# Mutational analysis of a minibinder against a DUF1465 family protein

The target was a DUF1465 family protein from Erythrobacteraceae.

Target sequence: MIASTAISQQIVEELYAEALLLADEARTAFDLSDAQDPVLEANEVRIAMSIEGLRTTTRVMNSLAWLLNQRAYFSGELSHEQLKKHGTLGEERPSDPRNMARLPLKVRSLIRDTERLHGRVARLDREQRSRDAANDDPVGSLQGRIADAFGAA

Starting binder sequence: MSRLIRLLDALEEAYEEFLAAEADATERFHRTGPGLSDDDLEAVRRELRTLFSAFSSRMAAILAELR

In silico complex, binder last:
């Protein structure tokens, strides 16, 4: 029916709204945990909470930056060249299972939600980058896709 | 337009800075591993808390601009 070669604006808006909510939830959850918890006294638990809090917030901001760039492109505030320059999804560090095992269920659930969000954004980013590569160098892009299909086994 | 680009740059700088800081802190914590004294663990915790506080403040400012 619709053969959009570009990322759906509706999907980006939905993910952006989710990213804003998760960013707020992460900031609140990790501020409160650090500020009020002498009772979970083991330093290893508090350090795990802090590390995962930093990773979670960074992960959401990584996603938010990508989504904001896409929204700016849709609105005409960024050119395609500016989007290519600014819009690459950066590195993120996944949650560490040993840290996660030390955390309350509610906190683990929040972290998982941010990882799910980031995974969805990463899929869109890969699709965008694959499309851009094809446009820039159709022959080289075909060679790269063939290599990926055969070399990654 | 110009305001949006500055906001995007601020967001990218914040996340890159925090990613690097977290990775460094995590490496120090895991490299020294099980043998850290209580004083060493407290120092790591205090450093992480200071870093998160700065990050939380900057994140709040960015979120306010986006709303």
């Amino acid at each position: 029916m619709i053969a959009s070669t570009a990322i759906s604006q509706q999907i980006v808006e939905e993910l952006y709204a989710e990213a804003l909510l998760l960013a707020d939830e992460a900031r609140t959850a990790f501020d409160l945990s650090d500020a009020q918890d002498p009772v979970l006294e083991a330093n290893e638990v508090r350090i795990a909470m802090s590390i995962e809090g930093l990773r979670t917030t960074t992960r959401v901001m990584n996603s938010l930056a990508w989504l904001l760039n896409q929204r700016a492109y849709f609105s005409g505030e960024l050119s395609h060249e500016q989007l290519k320059k600014h819009g690459t999804l950066g590195e993120e560090r996944p949650s560490d299972p040993r840290n996660m095992a030390r955390l309350p269920l509610k906190v683990r659930s929040l972290i998982r939600d941010t990882e799910r969000l980031h995974g969805r954004v990463a899929r869109l980013d890969r699709e965008q980058r694959s499309r851009d590569a094809a446009n820039d160098d159709p022959v080289g892009s075909l060679q790269g896709r063939i290599a990926d299909a055969f070399g990654a086994a | 337009m110009s305001r949006l680009i500055r906001l995007l740059d601020a967001l990218e700088e914040a996340y890159e800075e925090f990613l690097a800081a977290e990775a460094d802190a995590t490496e120090r914590f895991h490299r020294t591993g099980p043998g850290l004294s209580d004083d060493d663990l407290e120092a790591v915790r205090r450093e992480l808390r200071t870093l998160f506080s700065a990050f939380s403040s900057r994140m709040a400012a960015i979120l306010a601009e986006l709303r």

All structures were modelled, and every statement about binding is a prediction drawn from those models rather than a measurement.

## 1. F29H and M59P

The first variant changed one residue in each binder helix: Phe29, which lay against the target's Ile47, and Met59, which touched its Ala23, Thr57 and Met61. Computed binding went down sharply, and the starting sequence remained the working design. No reliable pose emerged. Proline probably disrupted the second helix, although the more polar histidine may also have contributed.

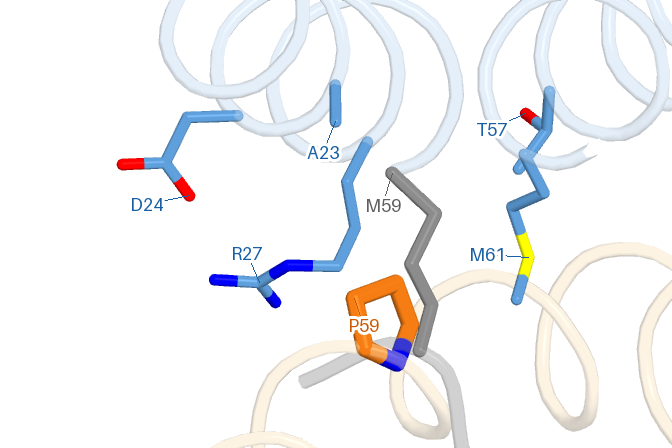
M59P overlaid on the earlier pose near target Ala23, Thr57 and Met61, with the old side chain gray, the new one orange and target residues blue. The close-ups each come from a single predicted structure, whose polar contacts are dashed; the description keeps to bonds found in a majority of the models.

## 2. R45K

Arg45, in the binder's second helix, rested against the target's Arg46 despite their shared positive charge. Substituting lysine was predicted to weaken binding, and the mutation was dropped. Lys45 formed a hydrogen bond with target Asn43 but remained beside Arg46. Binder residues Ile5, Glu22 and Leu41 each lost a packing contact, which may have outweighed the new bond.

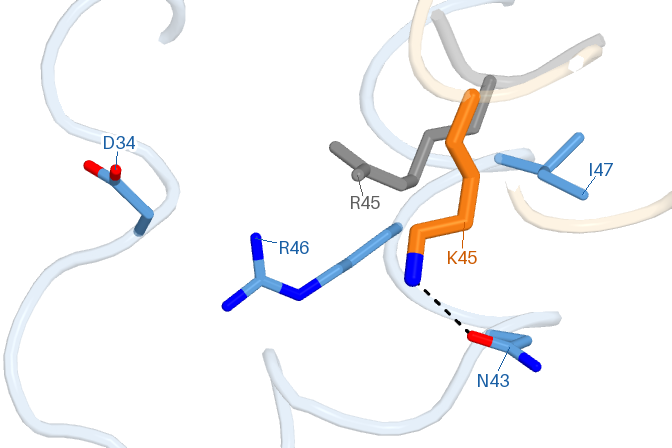
R45K with target Asn43, Arg46 and Ile47.

## 3. V44M and L48Q

Val44 and Leu48, a turn apart in the second binder helix, both contacted the target's Ile47, and Leu48 also reached its Ser50. The double mutation was expected to reduce affinity and was not kept. The variant could not be placed with confidence. A polar glutamine plausibly suited this hydrophobic patch poorly, but its effect could not be separated from that of methionine.

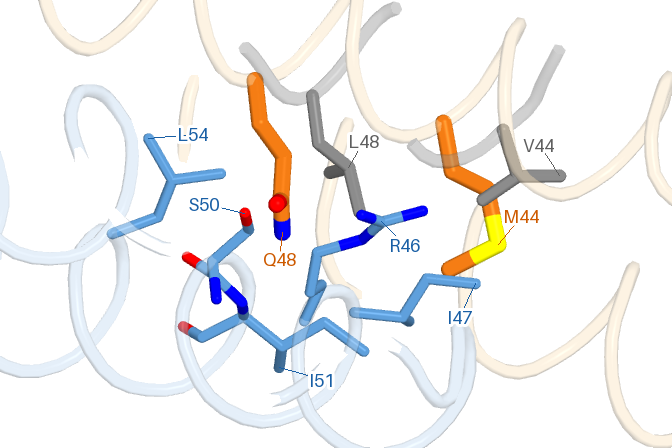
L48Q and V44M overlaid on the earlier pose, near target Ile47, Ser50 and Ile51.

## 4. T26W

Thr26, in the first binder helix, only grazed the target's Ile51, Arg55 and Arg93. With tryptophan in its place, the modelled interaction got weaker, so threonine stayed. The pose was uncertain, leaving only the inference that the position had too little room for an indole ring.

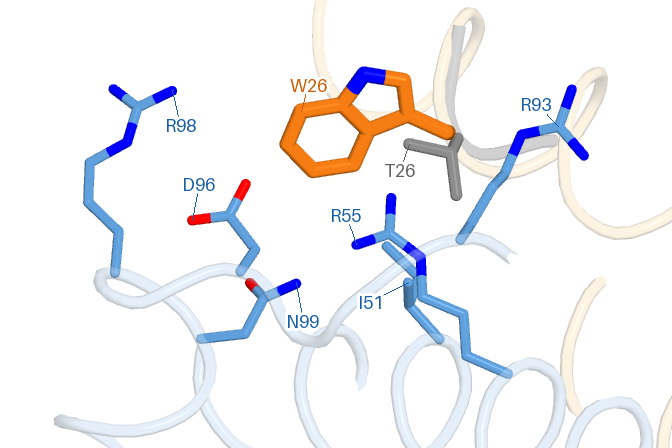
T26W with target Ile51, Arg55 and Arg93.

## 5. L51K and R67Y

Leu51, in the second binder helix, met the target's Leu54, while the binder's terminal Arg67 formed a salt bridge with target Asp24. Together the mutations were predicted to weaken binding, and both were discarded. No dependable pose was obtained. Either placing a charge beside a leucine or removing the salt bridge's positive partner could have been responsible.

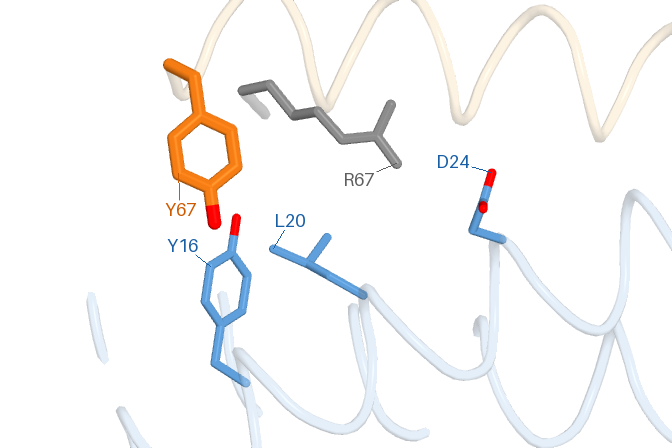
R67Y with target Tyr16, Leu20 and Asp24.

## 6. R45W

Binder Arg45, lying against the target's like-charged Arg46, was next replaced by tryptophan. Computed binding was essentially unchanged, and the working design kept its arginine. Trp45 also leaned on Arg46, now without the repulsion. Since lysine had fared worse and a neutral ring no better, charge alone did not explain this position.

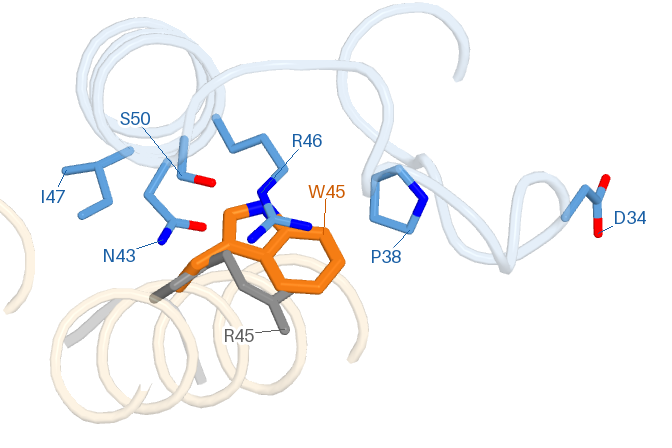
R45W with target Asn43, Arg46 and Ile47.

## 7. F29I and V44Y

Phe29 and Val44 approached the target's Ile47 from different binder helices. This variant made the first smaller and the second larger. It was expected to reduce affinity and was set aside. The model gave no trustworthy pose. Moving the aromatic bulk between helices may have spoiled the fit around Ile47, though neither mutation was tested alone.

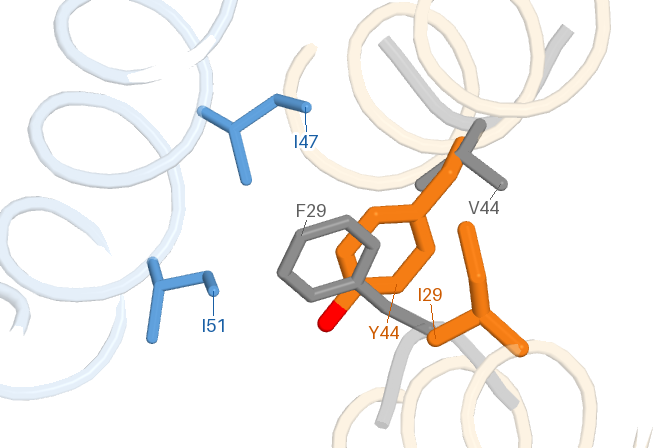
V44Y and F29I with target Ile47 and Ile51.

## 8. E42L

Glu42, early in the second binder helix, formed a salt bridge with the target's Arg46. Changing it to leucine left predicted affinity about level, and the mutation was not adopted. Leu42 merely brushed target Asn43. Elsewhere, binder His30 reached target Arg98 and binder Arg45 hydrogen-bonded to Asn43, while binder Ile5 and Leu66 lost contacts. The salt bridge therefore appeared dispensable, or its loss was offset.

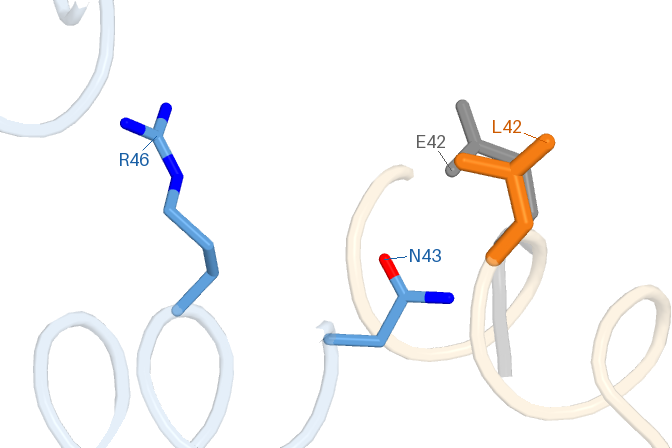
E42L with target Asn43 and Arg46.

## 9. R49V and F52I

In the second binder helix, Arg49 touched the target's Asp34, and Phe52 sat among its Phe30, Asp31, Gly53 and Leu54. The modelled interaction got weaker with this pair, which was not retained. Val49 contacted target Leu32. Ile52 kept Phe30 and Leu54 and added Ser50, but no longer reached Asp31 or Gly53. Both new residues were β-branched, a shape that helices accommodate less readily, and either may have been costly.

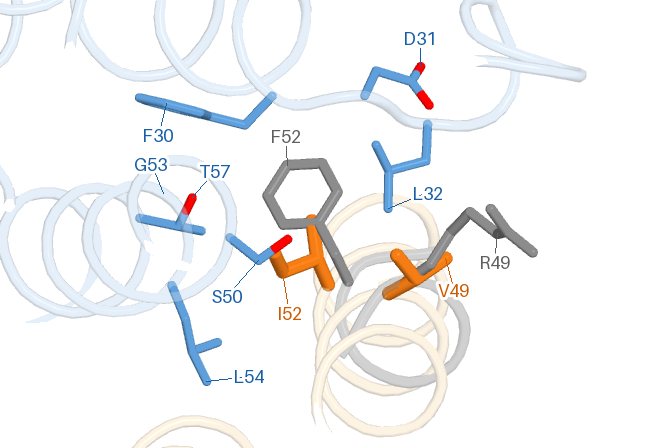
F52I and R49V with target Phe30, Leu32, Ser50 and Leu54.

## 10. L19F and F52L

Leu19, in the first binder helix, contacted the target's Thr58 and Arg93. Its mutation was combined with a different replacement for Phe52, the binder residue nestled against target Phe30, Asp31, Gly53 and Leu54. The variant was expected to enhance affinity and became the working design.

Phe19 kept both of its predecessor's partners and added Glu91 in a target loop. Leu52 gave up Asp31 but, unlike isoleucine, preserved the Gly53 contact. Binder Arg49 also gained a hydrogen bond to the target's Asp31 backbone. A broader ring against the loop and a better-fitting side chain at position 52 were both plausible explanations, and neither was isolated.

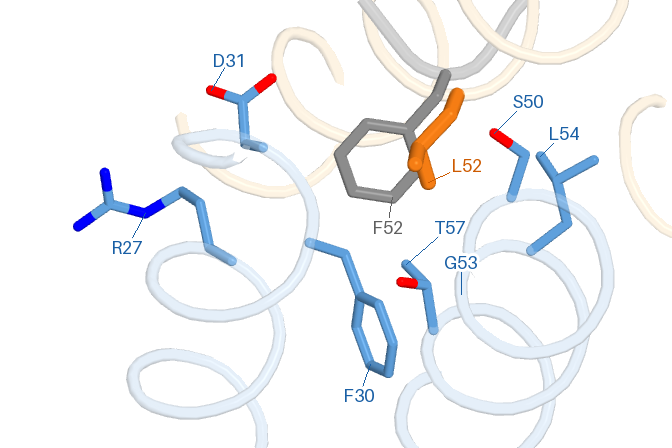
F52L with target Phe30, Asp31, Gly53 and Leu54.

## 11. R49E

In the new working design, binder Arg49 hydrogen-bonded to the backbone of target Phe30 and Asp31 and formed salt bridges with Asp31 and Asp34. Reversing its charge was predicted to strengthen binding greatly, and R49E was carried forward.

Glu49 exchanged those partners for a salt bridge with target Arg46 and packing against target Leu32. Binder Arg45 gained a hydrogen bond to target Asn43, and binder Phe18 reached target Thr57. The glutamate probably helped by balancing the positive charge where binder Arg45 met target Arg46. The arginine's richer set of polar contacts had thus been a poor guide to its value.

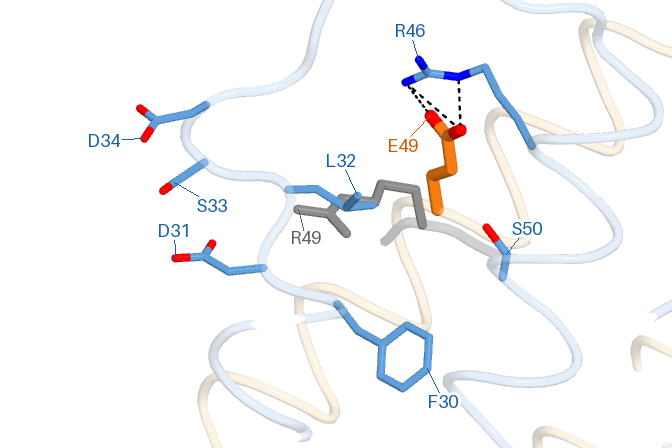
R49E with target Asp31, Leu32, Asp34 and Arg46.

## 12. Y15H and I62M

Tyr15, in the first binder helix, lay against the target's Thr58, Asn62 and Gly90 and hydrogen-bonded to its Glu91 backbone. Ile62, in the second, scarcely reached target Met61. Computed binding went down when both were mutated, so the working design stood.

His15 kept the backbone bond and added one to Asn62, but lost Thr58, while Met62 remained marginal. Binder Leu4, Leu11 and Phe18 also lost contacts. The smaller ring may have supported the first helix less well, although a contribution from Met62 could not be excluded.

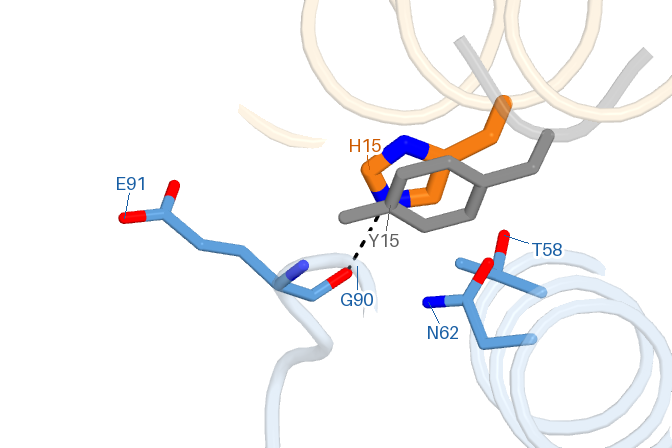
Y15H with target Thr58, Asn62, Gly90 and Glu91.

## 13. A14I and M59Y

Binder Ala14 made only glancing contact with the target's Met61, whereas binder Met59 engaged its Ala23, Arg27, Thr57 and Met61. Enlarging both was expected to reduce affinity, and neither mutation was kept. Ile14 found no lasting partner. Tyr59 retained the methionine's contacts and hydrogen-bonded to the target's Ala23 backbone. However, binder Leu11 lost target Leu64, and binder Phe18 lost target Thr57 and Thr58, suggesting that the added bulk shifted the first helix.

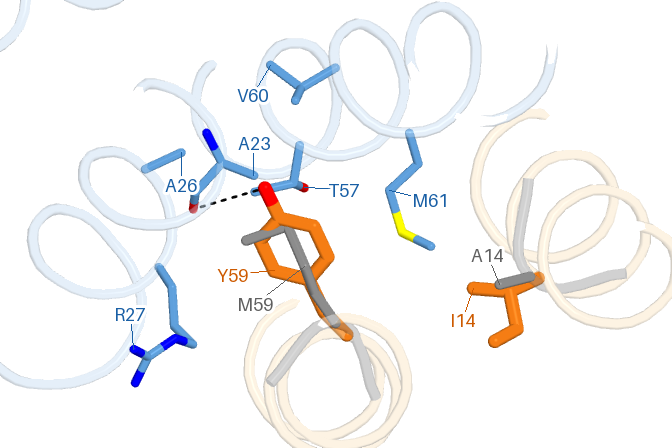
M59Y and A14I with target Ala23, Arg27, Thr57 and Met61.

## 14. D38E

Asp38, near the start of the second binder helix, lay just within reach of the target's Asn43. Lengthening it to glutamate made no appreciable difference to the modelled interaction, and aspartate was retained. Glu38 was equally peripheral, as might be expected of a conservative change at the interface's edge.

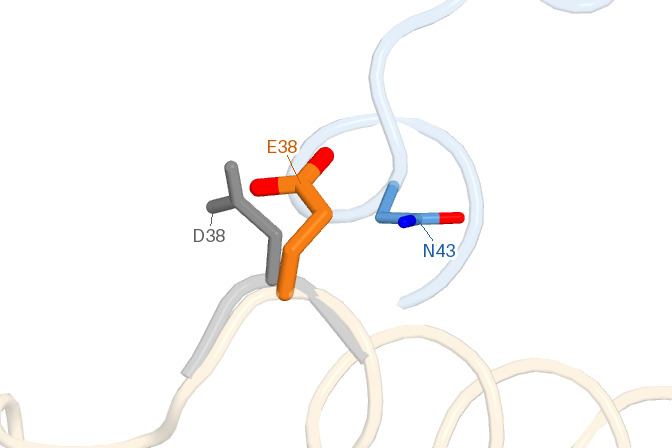
D38E with target Asn43.

## 15. S2G

Ser2, at the beginning of the first binder helix, had no consistent contact with the target. Computed binding held roughly steady with glycine, and the working design was left unchanged. Gly2 likewise had no partner, although binder Leu11 lost its contact with target Leu64. Extra flexibility so near the terminus probably mattered little.

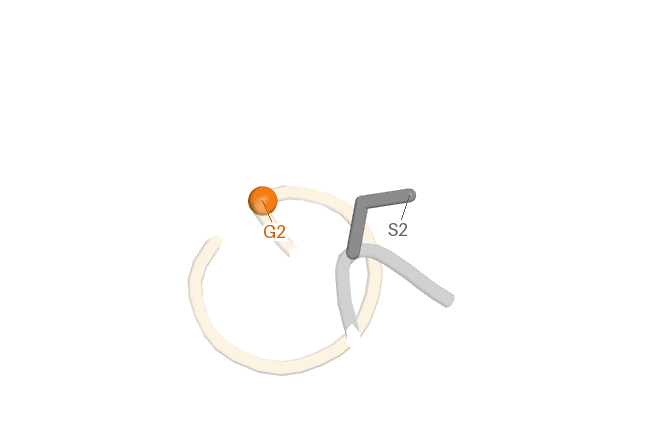
S2G, with no target residue close enough to be drawn.

## 16. L48F

Leu48, in the second binder helix, rested on the target's Ile47 and Ile51. Phenylalanine was predicted to bind about as well and was not adopted. Phe48 kept both contacts and extended to target Ser50 and Leu54, while binder Met59 lost target Arg27. The patch seemed to tolerate a larger hydrophobic residue without rewarding it.

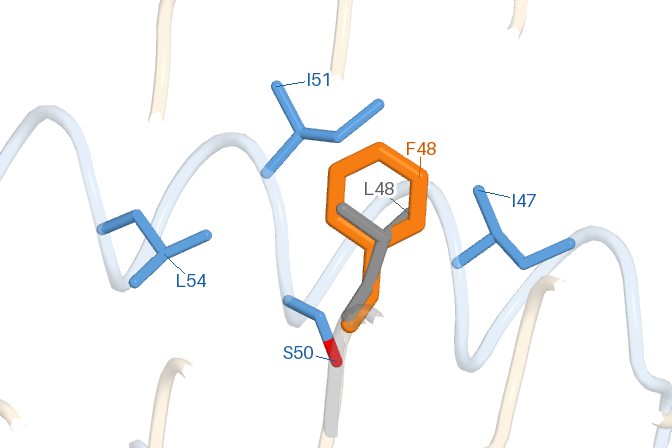
L48F with target Ile47, Ser50, Ile51 and Leu54.

## The final design

The best design combined L19F, F52L and R49E. Its interface was modelled with confidence, and it was predicted to bind far more strongly than the starting sequence.

Final binder sequence: MSRLIRLLDALEEAYEEFFAAEADATERFHRTGPGLSDDDLEAVRRELETLLSAFSSRMAAILAELR

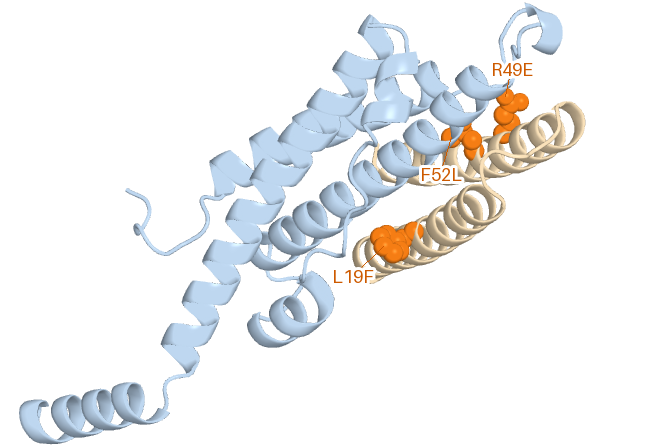
The final complex, with the target pale blue, the binder pale orange and the side chains that differ from the start shown as orange spheres.

## What the predictions favored

The predictions favored a largely hydrophobic face across both binder helices. Binder Leu4, Leu8 and Leu11 covered the target between Met61 and Ala72, while the aromatic Tyr15, Phe18 and Phe19 spanned Thr57, Thr58 and the Gly90–Arg93 loop. Binder Phe29, Leu41 and Leu48 surrounded target Ile47, with phenylalanine also acceptable at position 48. Leucines at binder positions 51 and 52 met target Leu54, and the flexible Met59 fitted between target Ala23 and Met61. Several of these residues were never varied, so their roles rested on contacts alone.

Acidic side chains suited the target's arginines. Binder Glu22 paired with target Arg55 and Arg93, and a glutamate at binder position 49, facing target Arg46, gave the clearest predicted gain from a single mutation. Binder positions 2, 38 and 42 tolerated the changes tried.

The models argued against tryptophan at binder position 26 and lysine at 45. Less conclusively, because these came in pairs, they disfavored proline within a helix, polar replacements at 29, 48 or 51, a smaller ring at 15, β-branching at 49 or 52, and extra bulk at 14, 44 or 59. Additional hydrogen bonds did not raise predicted affinity in the variants where packing by the first helix eroded.